Sequence variants of a minibinder against 4-hydroxybenzoyl-CoA thioesterase

The target is 4-hydroxybenzoyl-CoA thioesterase from Actinomycetes.

Target sequence: MNVIWRTLLVMLTARRRVSREGRIGPTGISRIRLTTLPTDIDLLMHMNNGRYLSLFDLGRWDLLVRTGLWDVMKERGWYAVVSSETVTFRKSLELWQRFDIESRMVGHDDKAVYLEHRAVVGGEVYARVIVRARLMKRSGGTLTHEELFSAVGYPDGIAEVDAWVHDWAAASALPPTRADAPSVWN

Starting binder sequence: SEQAEFDASFPQFMAILEIMKDDDNFVEHMKETLAELQGSQYGEQLKPYMPDLDAFVARAAERAAQ

Predicted complex (target, then binder):
Amino acid sequence: MNVIWRTLLVMLTARRRVSREGRIGPTGISRIRLTTLPTDIDLLMHMNNGRYLSLFDLGRWDLLVRTGLWDVMKERGWYAVVSSETVTFRKSLELWQRFDIESRMVGHDDKAVYLEHRAVVGGEVYARVIVRARLMKRSGGTLTHEELFSAVGYPDGIAEVDAWVHDWAAASALPPTRADAPSVWN
Amino acid sequence: SEQAEFDASFPQFMAILEIMKDDDNFVEHMKETLAELQGSQYGEQLKPYMPDLDAFVARAAERAAQ
């Protein structure tokens, strides 16, 4: 099934869950269940690595809708810019395999929030991504975490991300768009 | 083509909507989600399907009003 139809179904299902069960907290865990399709599999009969990132986006939509962050973003003119992702593949998903995508906000820094998505089969992690996303205002400037939490609720027991996540984000950064970033090989 | 891939998966998607249409608040959720996707990067790809999707939502709304 095309990713647009999967996205629409995920958002509809997330809205239904909010209507029946209420929102989850801003650091709550969202979970969706998917089955791998022929369009997800490469010529080696394994999940395409790039497809994992597209499927993790479905988990991100579920998280945003279920926390109430998506509705707040629309109302206030906020948008997200993903600056970096780091993905680790552990086991290959096969065709017609049922799996969960688990998603959570796992921390923040002064400019960004960090999201984690996991592909899980029977409680076992098959792949994981950490996403660094900046929340921006269409009126200008970066959203502070205080503005975020005042709008969607303060979480109980915010866990700081592991130190390696901050180190990774700093080490993997590219120059901002207003700076020069020539393609030079040394 | 990308349009051909959308055409091939649309009947399967509509069959799933037939199962979901009796869920509480389906019409409200569907209208909101379609409006958001139309305004997104997916908006152009959705255009050929909107007559069918709008008709589906209208039929679901009539059913809910009975």
């Amino acid at each position: 099934m095309n990713v647009i139809w999967r996205t629409l179904l995920v958002m509809l299902t997330a809205r239904r869950r909010v209507s029946r069960e209420g929102r989850i907290g801003p650091t709550g865990i969202s979970r969706i269940r998917l089955t791998t399709l022929p369009t997800d599999i490469d010529l080696l009969m394994h999940m395409n690595n790039g497809r994992y990132l597209s499927l993790f986006d479905l988990g991100r939509w579920d998280l945003l809708v279920r926390t109430g962050l998506w509705d707040v973003m629309k109302e206030r003119g906020w948008y997200a810019v993903v600056s970096s992702e780091t993905v680790t593949f552990r086991k290959s998903l096969e065709l017609w395999q049922r799996f969960d995508i688990e998603s959570r906000m796992v921390g923040h820094d002064d400019k960004a929030v960090y999201l984690e998505h996991r592909a899980v089969v029977g409680g076992e992690v098959y792949a994981r991504v950490i996403v660094r996303a900046r929340l921006m205002k269409r009126s200008g400037g970066t959203l502070t975490h205080e503005e975020l939490f005042s709008a969607v609720g303060y979480p109980d027991g915010i866990a700081e991300v592991d130190a390696w996540v901050h180190d990774w984000a700093a080490a993997s950064a590219l120059p901002p768009t207003r700076a020069d970033a020539p393609s030079v090989w040394n | 083509s990308e349009q051909a891939e959308f055409d091939a998966s649309f009947p399967q998607f509509m069959a799933i909507l037939e199962i979901m249409k009796d869920d509480d608040n389906f019409v409200e959720h569907m209208k909101e989600t379609l409006a958001e996707l139309q305004g997104s990067q997916y908006g152009e790809q959705l255009k050929p399907y909107m007559p069918d999707l709008d008709a589906f939502v209208a039929r679901a709304a009539e059913r809910a009003a009975q």

All structures and binding outcomes described here are computed predictions, and none has been measured.

The first mutant combines F10I and Q12W and underperforms the starting design in silico by a wide margin. In the binder's first helix, Phe10 rests against target Trp5, while Gln12 only grazes target Met1. The mutant cannot be placed reliably on the target, so its contacts are unknown. Losing an aromatic partner for Trp5 may contribute, but the effects of the two mutations cannot be separated.

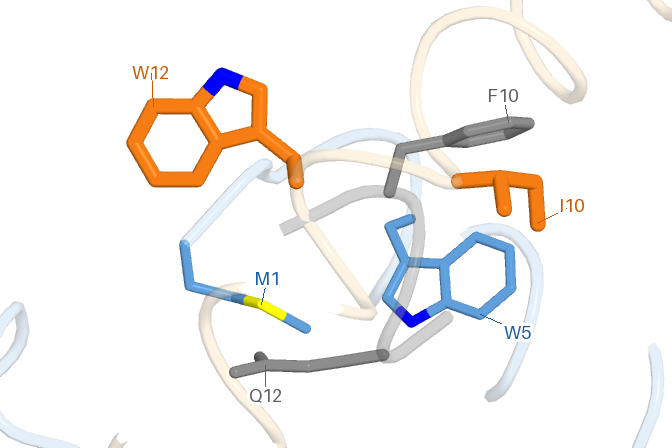
F10I and Q12W near target Met1 and Trp5, with old side chains in gray, new ones in orange and target residues in blue. Each close-up shows one of several predicted models, with close polar atoms joined by dashes; some don't hold up in repeat predictions, and the text doesn't count them.

Pairing Q12F with T33E is predicted to be strongly damaging. Binder Phe12 makes no consistent contact. In the second helix, Thr33 lies against target Leu8 and Met11 and hydrogen-bonds to Arg15; Glu33 gives up Leu8, forms salt bridges with target Arg15 and Lys74, and hydrogen-bonds to Trp70. Binder Glu36 meanwhile loses its bonds to Arg15 and Trp70, and His29 its bond to target Ser19. The new carboxylate may compete with Glu36 for partners, although T33E is not tested alone.

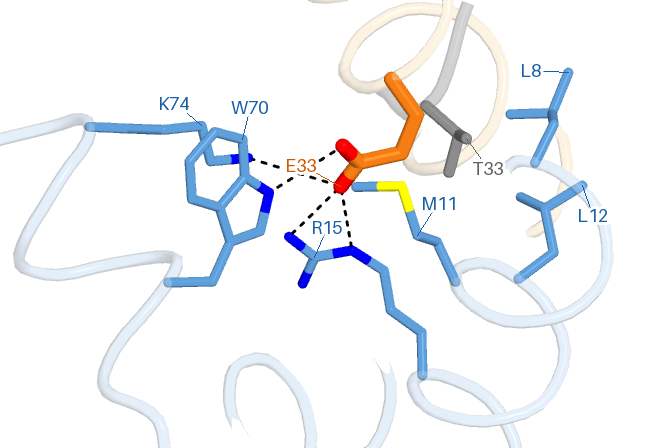
T33E with target Leu8, Met11, Leu12, Arg15, Trp70 and Lys74.

F13A is predicted to boost binding, and this mutant becomes the current lead. Phe13, in the first helix, contacts target Trp5, Leu8 and Leu9, whereas Ala13 reaches only Trp5. Binder Ser9 loses its hydrogen bond to Trp5, but Leu17 now meets target Leu9. A plausible reading is that the ring crowds the interface and its removal lets the helices settle together.

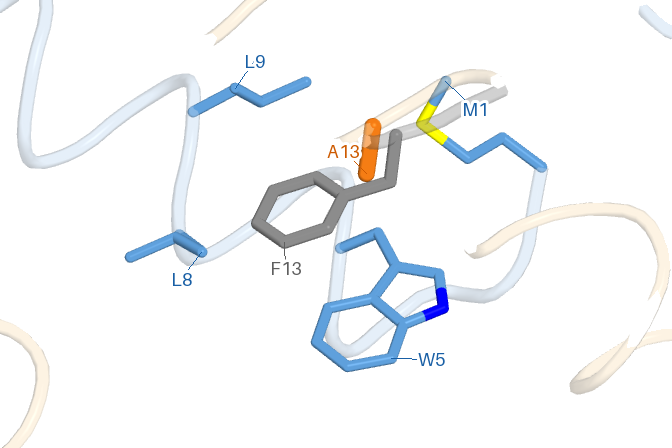
F13A with target Met1, Trp5, Leu8 and Leu9.

Added to the current lead, E32A is disfavored by the calculation. Glu32, in the second helix, lies along target Arg15 and forms salt bridges with it and Lys74; Ala32 scarcely reaches Arg15. The mutation also removes a like-charge approach to target Asp71, but that relief apparently does not repay the lost ion pairs.

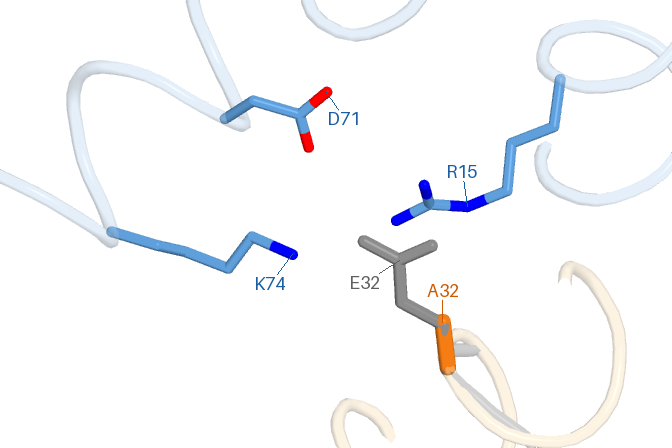
E32A with target Arg15, Asp71 and Lys74.

The double mutant H29Y and Y49Q is predicted to diminish binding sharply. Like His29, Tyr29 in the second helix contacts target Arg15 and hydrogen-bonds to Ser19. In the third helix, Tyr49 leans on target Trp5, but Gln49 has no stable partner. Binder Leu46 also leaves Trp5, and Glu32 no longer lies against Arg15. Uncovering the tryptophan is a reasonable explanation, though the larger ring at position 29 may share the blame.

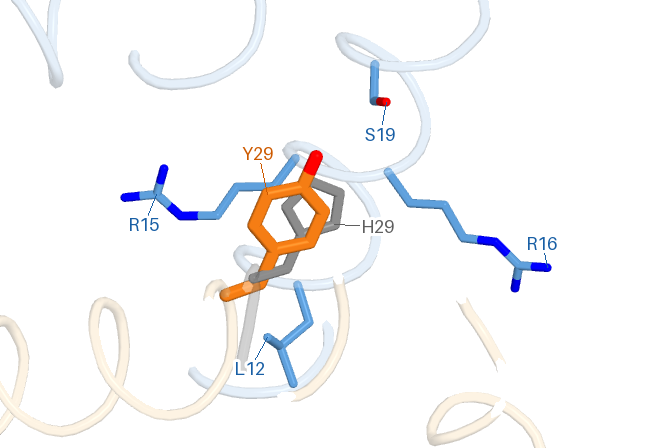
H29Y with target Leu12, Arg15, Arg16 and Ser19.

Y42Q underperforms the current lead in silico. Both tyrosine and glutamine at this third-helix position touch target Ile4, so the contacts alone do not explain the difference. An aromatic ring may cover the nonpolar isoleucine better than a flexible amide does.

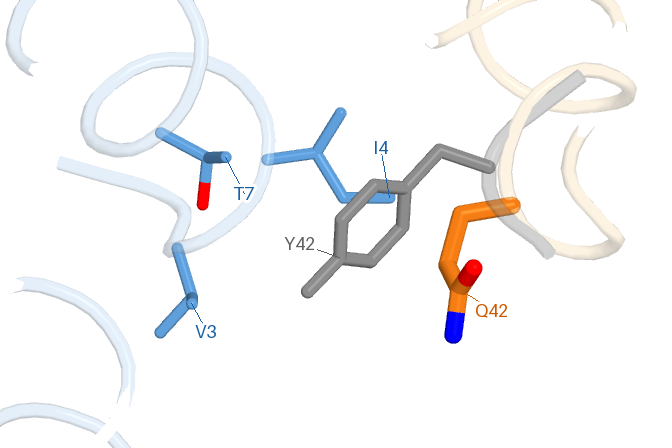
Y42Q with target Val3, Ile4 and Thr7.

The calculation strongly disfavors H29T. Thr29 keeps the contact with target Arg15 and adds Leu12, but the hydrogen bond to Ser19 disappears, as does the one from binder Thr33 to Arg15. Threonine branches close to the backbone and is a relatively poor helix former, so it may disturb how the second helix sits.

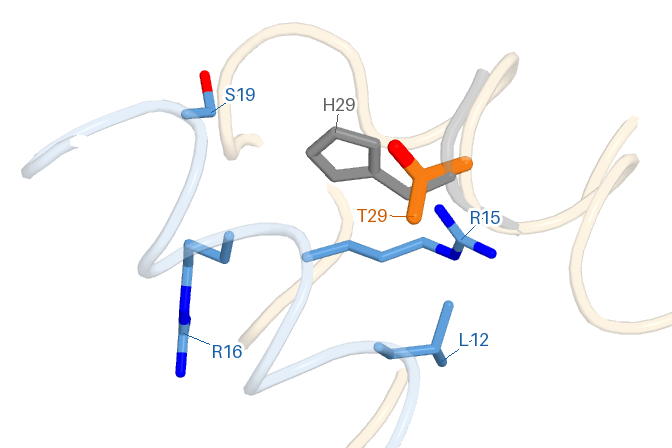
H29T with target Leu12, Arg15, Arg16 and Ser19.

S9M is predicted to be tolerated, with no clear change, and is not carried forward. In the current lead, first-helix Ser9 contacts target Met1 and hydrogen-bonds to the backbone of Asn2. Met9 merely brushes target Trp5 and Leu37, while binder Glu5 and Gln45 lose contact with target Asn2 and Ile4, respectively. These peripheral interactions appear to be dispensable.

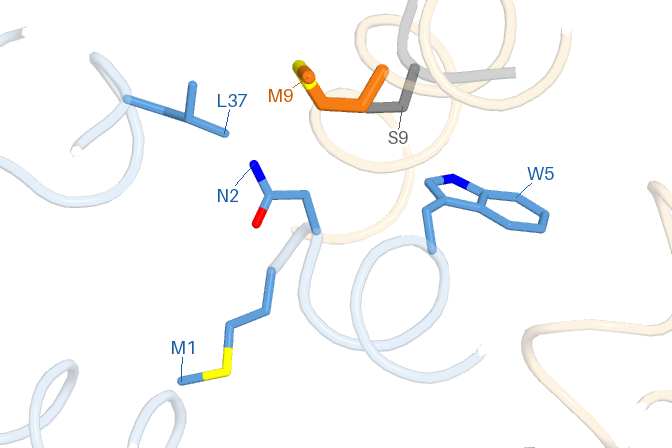
S9M with target Met1, Asn2, Trp5 and Leu37.

L17F is predicted to diminish binding. Leu17, in the first helix, touches only target Leu9, whereas Phe17 spans Leu8, Leu9 and Leu12, so lost contact is not the explanation. As at position 13, a ring facing these leucines may be too bulky for a close fit.

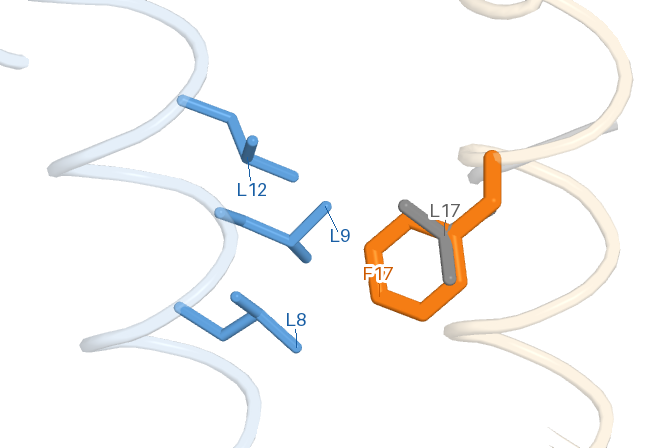
L17F with target Leu8, Leu9 and Leu12.

H29N performs about as well as the current lead in silico, and histidine is retained. Asn29 stays against target Arg15 without bonding to Ser19. That bond therefore seems unnecessary, which suggests that the H29T penalty arises from threonine's shape or the disturbance at binder Thr33.

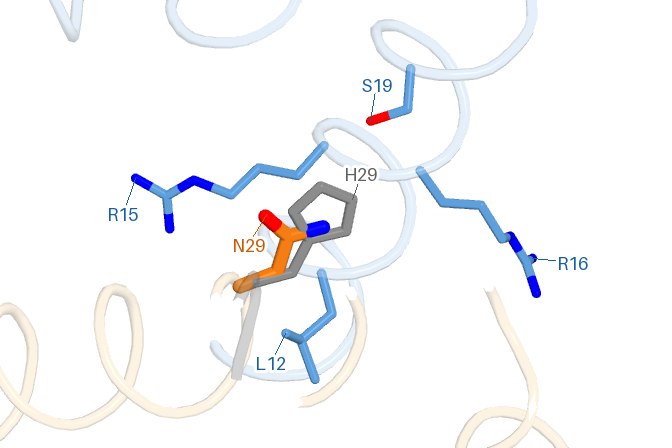
H29N with target Leu12, Arg15, Arg16 and Ser19.

The calculation is indifferent to D23E, which is not adopted. Asp23, in the loop after the binder's first helix, rests on target Arg16 and forms salt bridges with Arg16 and Arg20. Glu23 preserves only the Arg16 interactions, and a hydrogen bond from binder Glu5 to target Thr39 also lapses. A carboxylate paired with Arg16 appears sufficient.

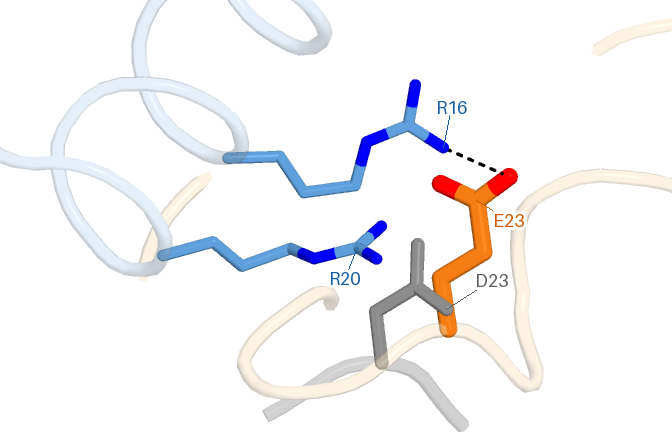
D23E with target Arg16 and Arg20.

N25S is predicted to be neutral and leaves the current lead unchanged. Asn25, in the same loop, makes only glancing contact with target Ser19, and Ser25 has no persistent partner, so there is probably little to lose.

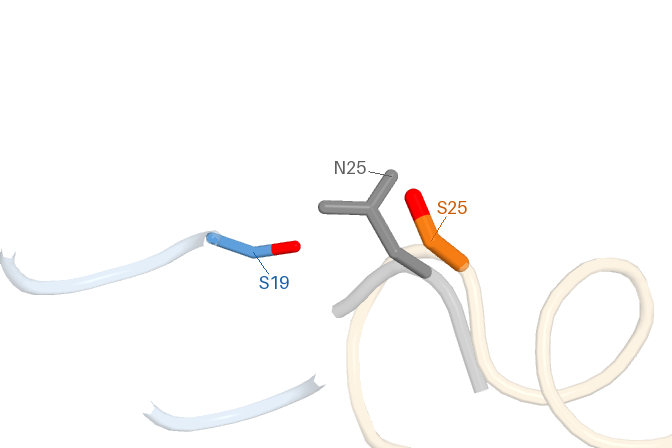
N25S with target Ser19.

D23W is predicted to be severely damaging. No reliable bound arrangement emerges, so the contacts of Trp23 cannot be described. Given that glutamate is tolerated here, the likely causes are the loss of negative charge beside target Arg16 and Arg20, the bulk of the indole ring, or both.

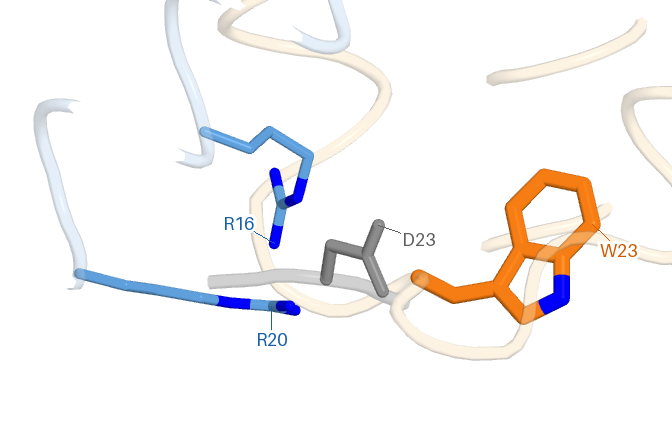
D23W with target Arg16 and Arg20.

The mutant carrying E36D and Y42F outperforms the current lead in silico and replaces it. In the second helix, Asp36 keeps the glutamate's salt bridges to target Arg15 and Lys74 and its hydrogen bond to Trp70, adds contact with Met11, and no longer sits close to the like charge of target Asp71. Phe42 extends the tyrosine's contact with target Ile4 to Val3 and Thr7. Elsewhere, binder His29 gains target Arg16, while Glu32 loses both its Lys74 salt bridge and its proximity to Asp71. Reduced repulsion and broader nonpolar contact could each help, and neither mutation can be credited alone.

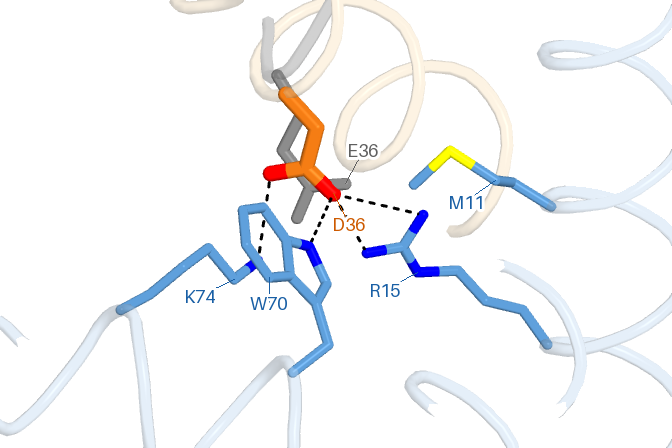
E36D with target Met11, Arg15, Trp70 and Lys74.

Together, F6Y and L53Y are heavily disfavored by the calculation. In the first helix, Phe6 contacts target Asn2 and Ile4, whereas Tyr6 meets Trp5. In the third, Leu53 touches only Trp5, while Tyr53 also reaches target Ile4 and Leu8 and hydrogen-bonds to the Trp5 backbone. The binder shifts, bringing its Met20, Leu37 and Phe42 against target Arg16, Met11 and Trp61, respectively, but separating Ser9 from target Met1 and Asn2, and Phe10 from Trp5. The added bulk may displace the first helix, though either mutation could be responsible.

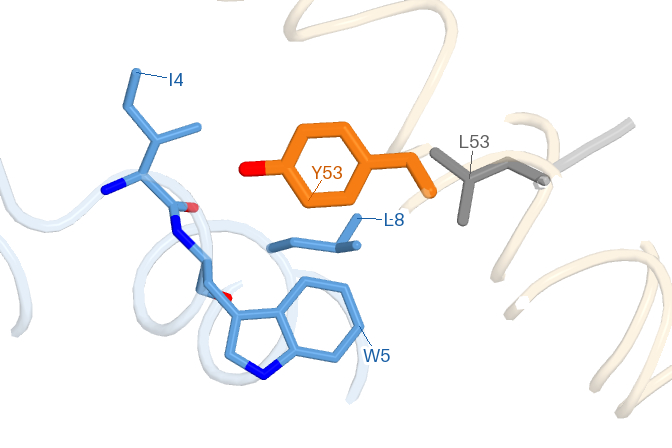
L53Y with target Ile4, Trp5 and Leu8.

F6M is predicted to be advantageous and is carried forward. Met6 retains the contacts with target Asn2 and Ile4, adds Trp5, and hydrogen-bonds to that tryptophan through its own backbone. Binder Glu2 also gains a hydrogen bond to target Asn2. The flexible methionine presumably fits this corner more readily than a rigid ring.

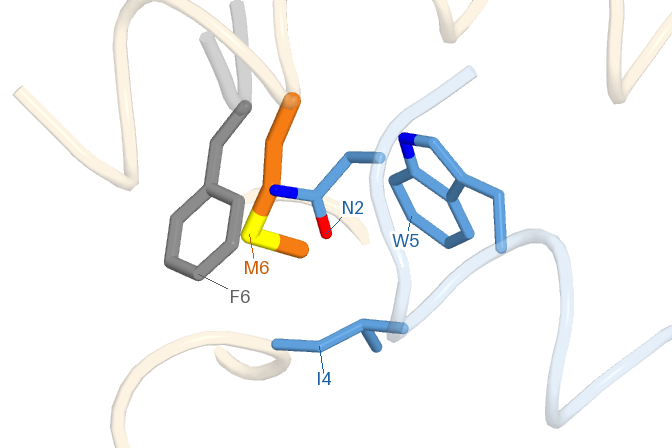
F6M with target Asn2, Ile4 and Trp5.

The best design overall carries F6M, F13A, E36D and Y42F. It outperforms the starting design in silico by a large margin, and its interface is predicted with confidence.

Final binder sequence: SEQAEMDASFPQAMAILEIMKDDDNFVEHMKETLADLQGSQFGEQLKPYMPDLDAFVARAAERAAQ

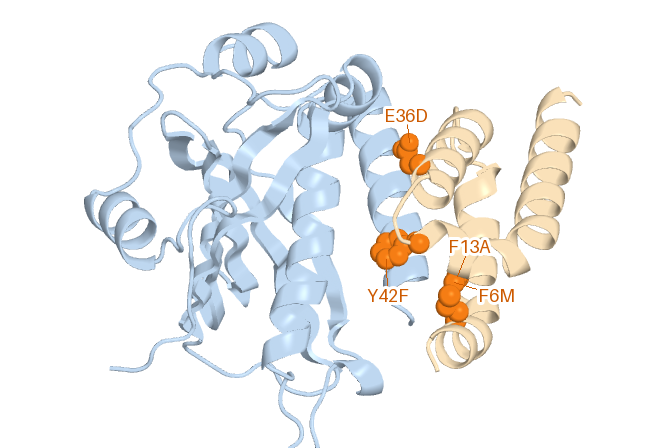
The final complex, with the target in pale blue, the binder in pale orange and side chains that differ from the start as orange spheres.

The predictions favor a binder that wraps the target's N-terminal helix in closely fitted nonpolar side chains. Target Trp5 is central, surrounded by binder Met6, Phe10, Ala13, Leu46, Tyr49 and Leu53. Target Leu8, Leu9 and Leu12 are covered by binder Ile16, Leu17, Met20, Met30, Thr33 and Leu37. The preferred choices are a flexible nonpolar residue at binder position 6, a small one at 13, leucine over phenylalanine at 17, and an aromatic ring at 42 against target Ile4.

Beside this nonpolar face, the predictions favor acidic binder residues: aspartate or glutamate at 23 for target Arg16, glutamate at 32 for Arg15, and a carboxylate at 36 for Arg15, Trp70 and Lys74, with aspartate favored in combination with Phe42. Binder positions 9 and 25 tolerate the substitutions tried, and 29 accepts histidine or asparagine. The calculations argue against threonine at 29, removing the charge at 23 or 32, and phenylalanine at 13 or 17, even where it touches more of the target. Less certainly, since the evidence comes from double mutants, they also discourage an extra acid at 33 and either thinning or crowding the side chains at 10, 49 and 53 around target Trp5.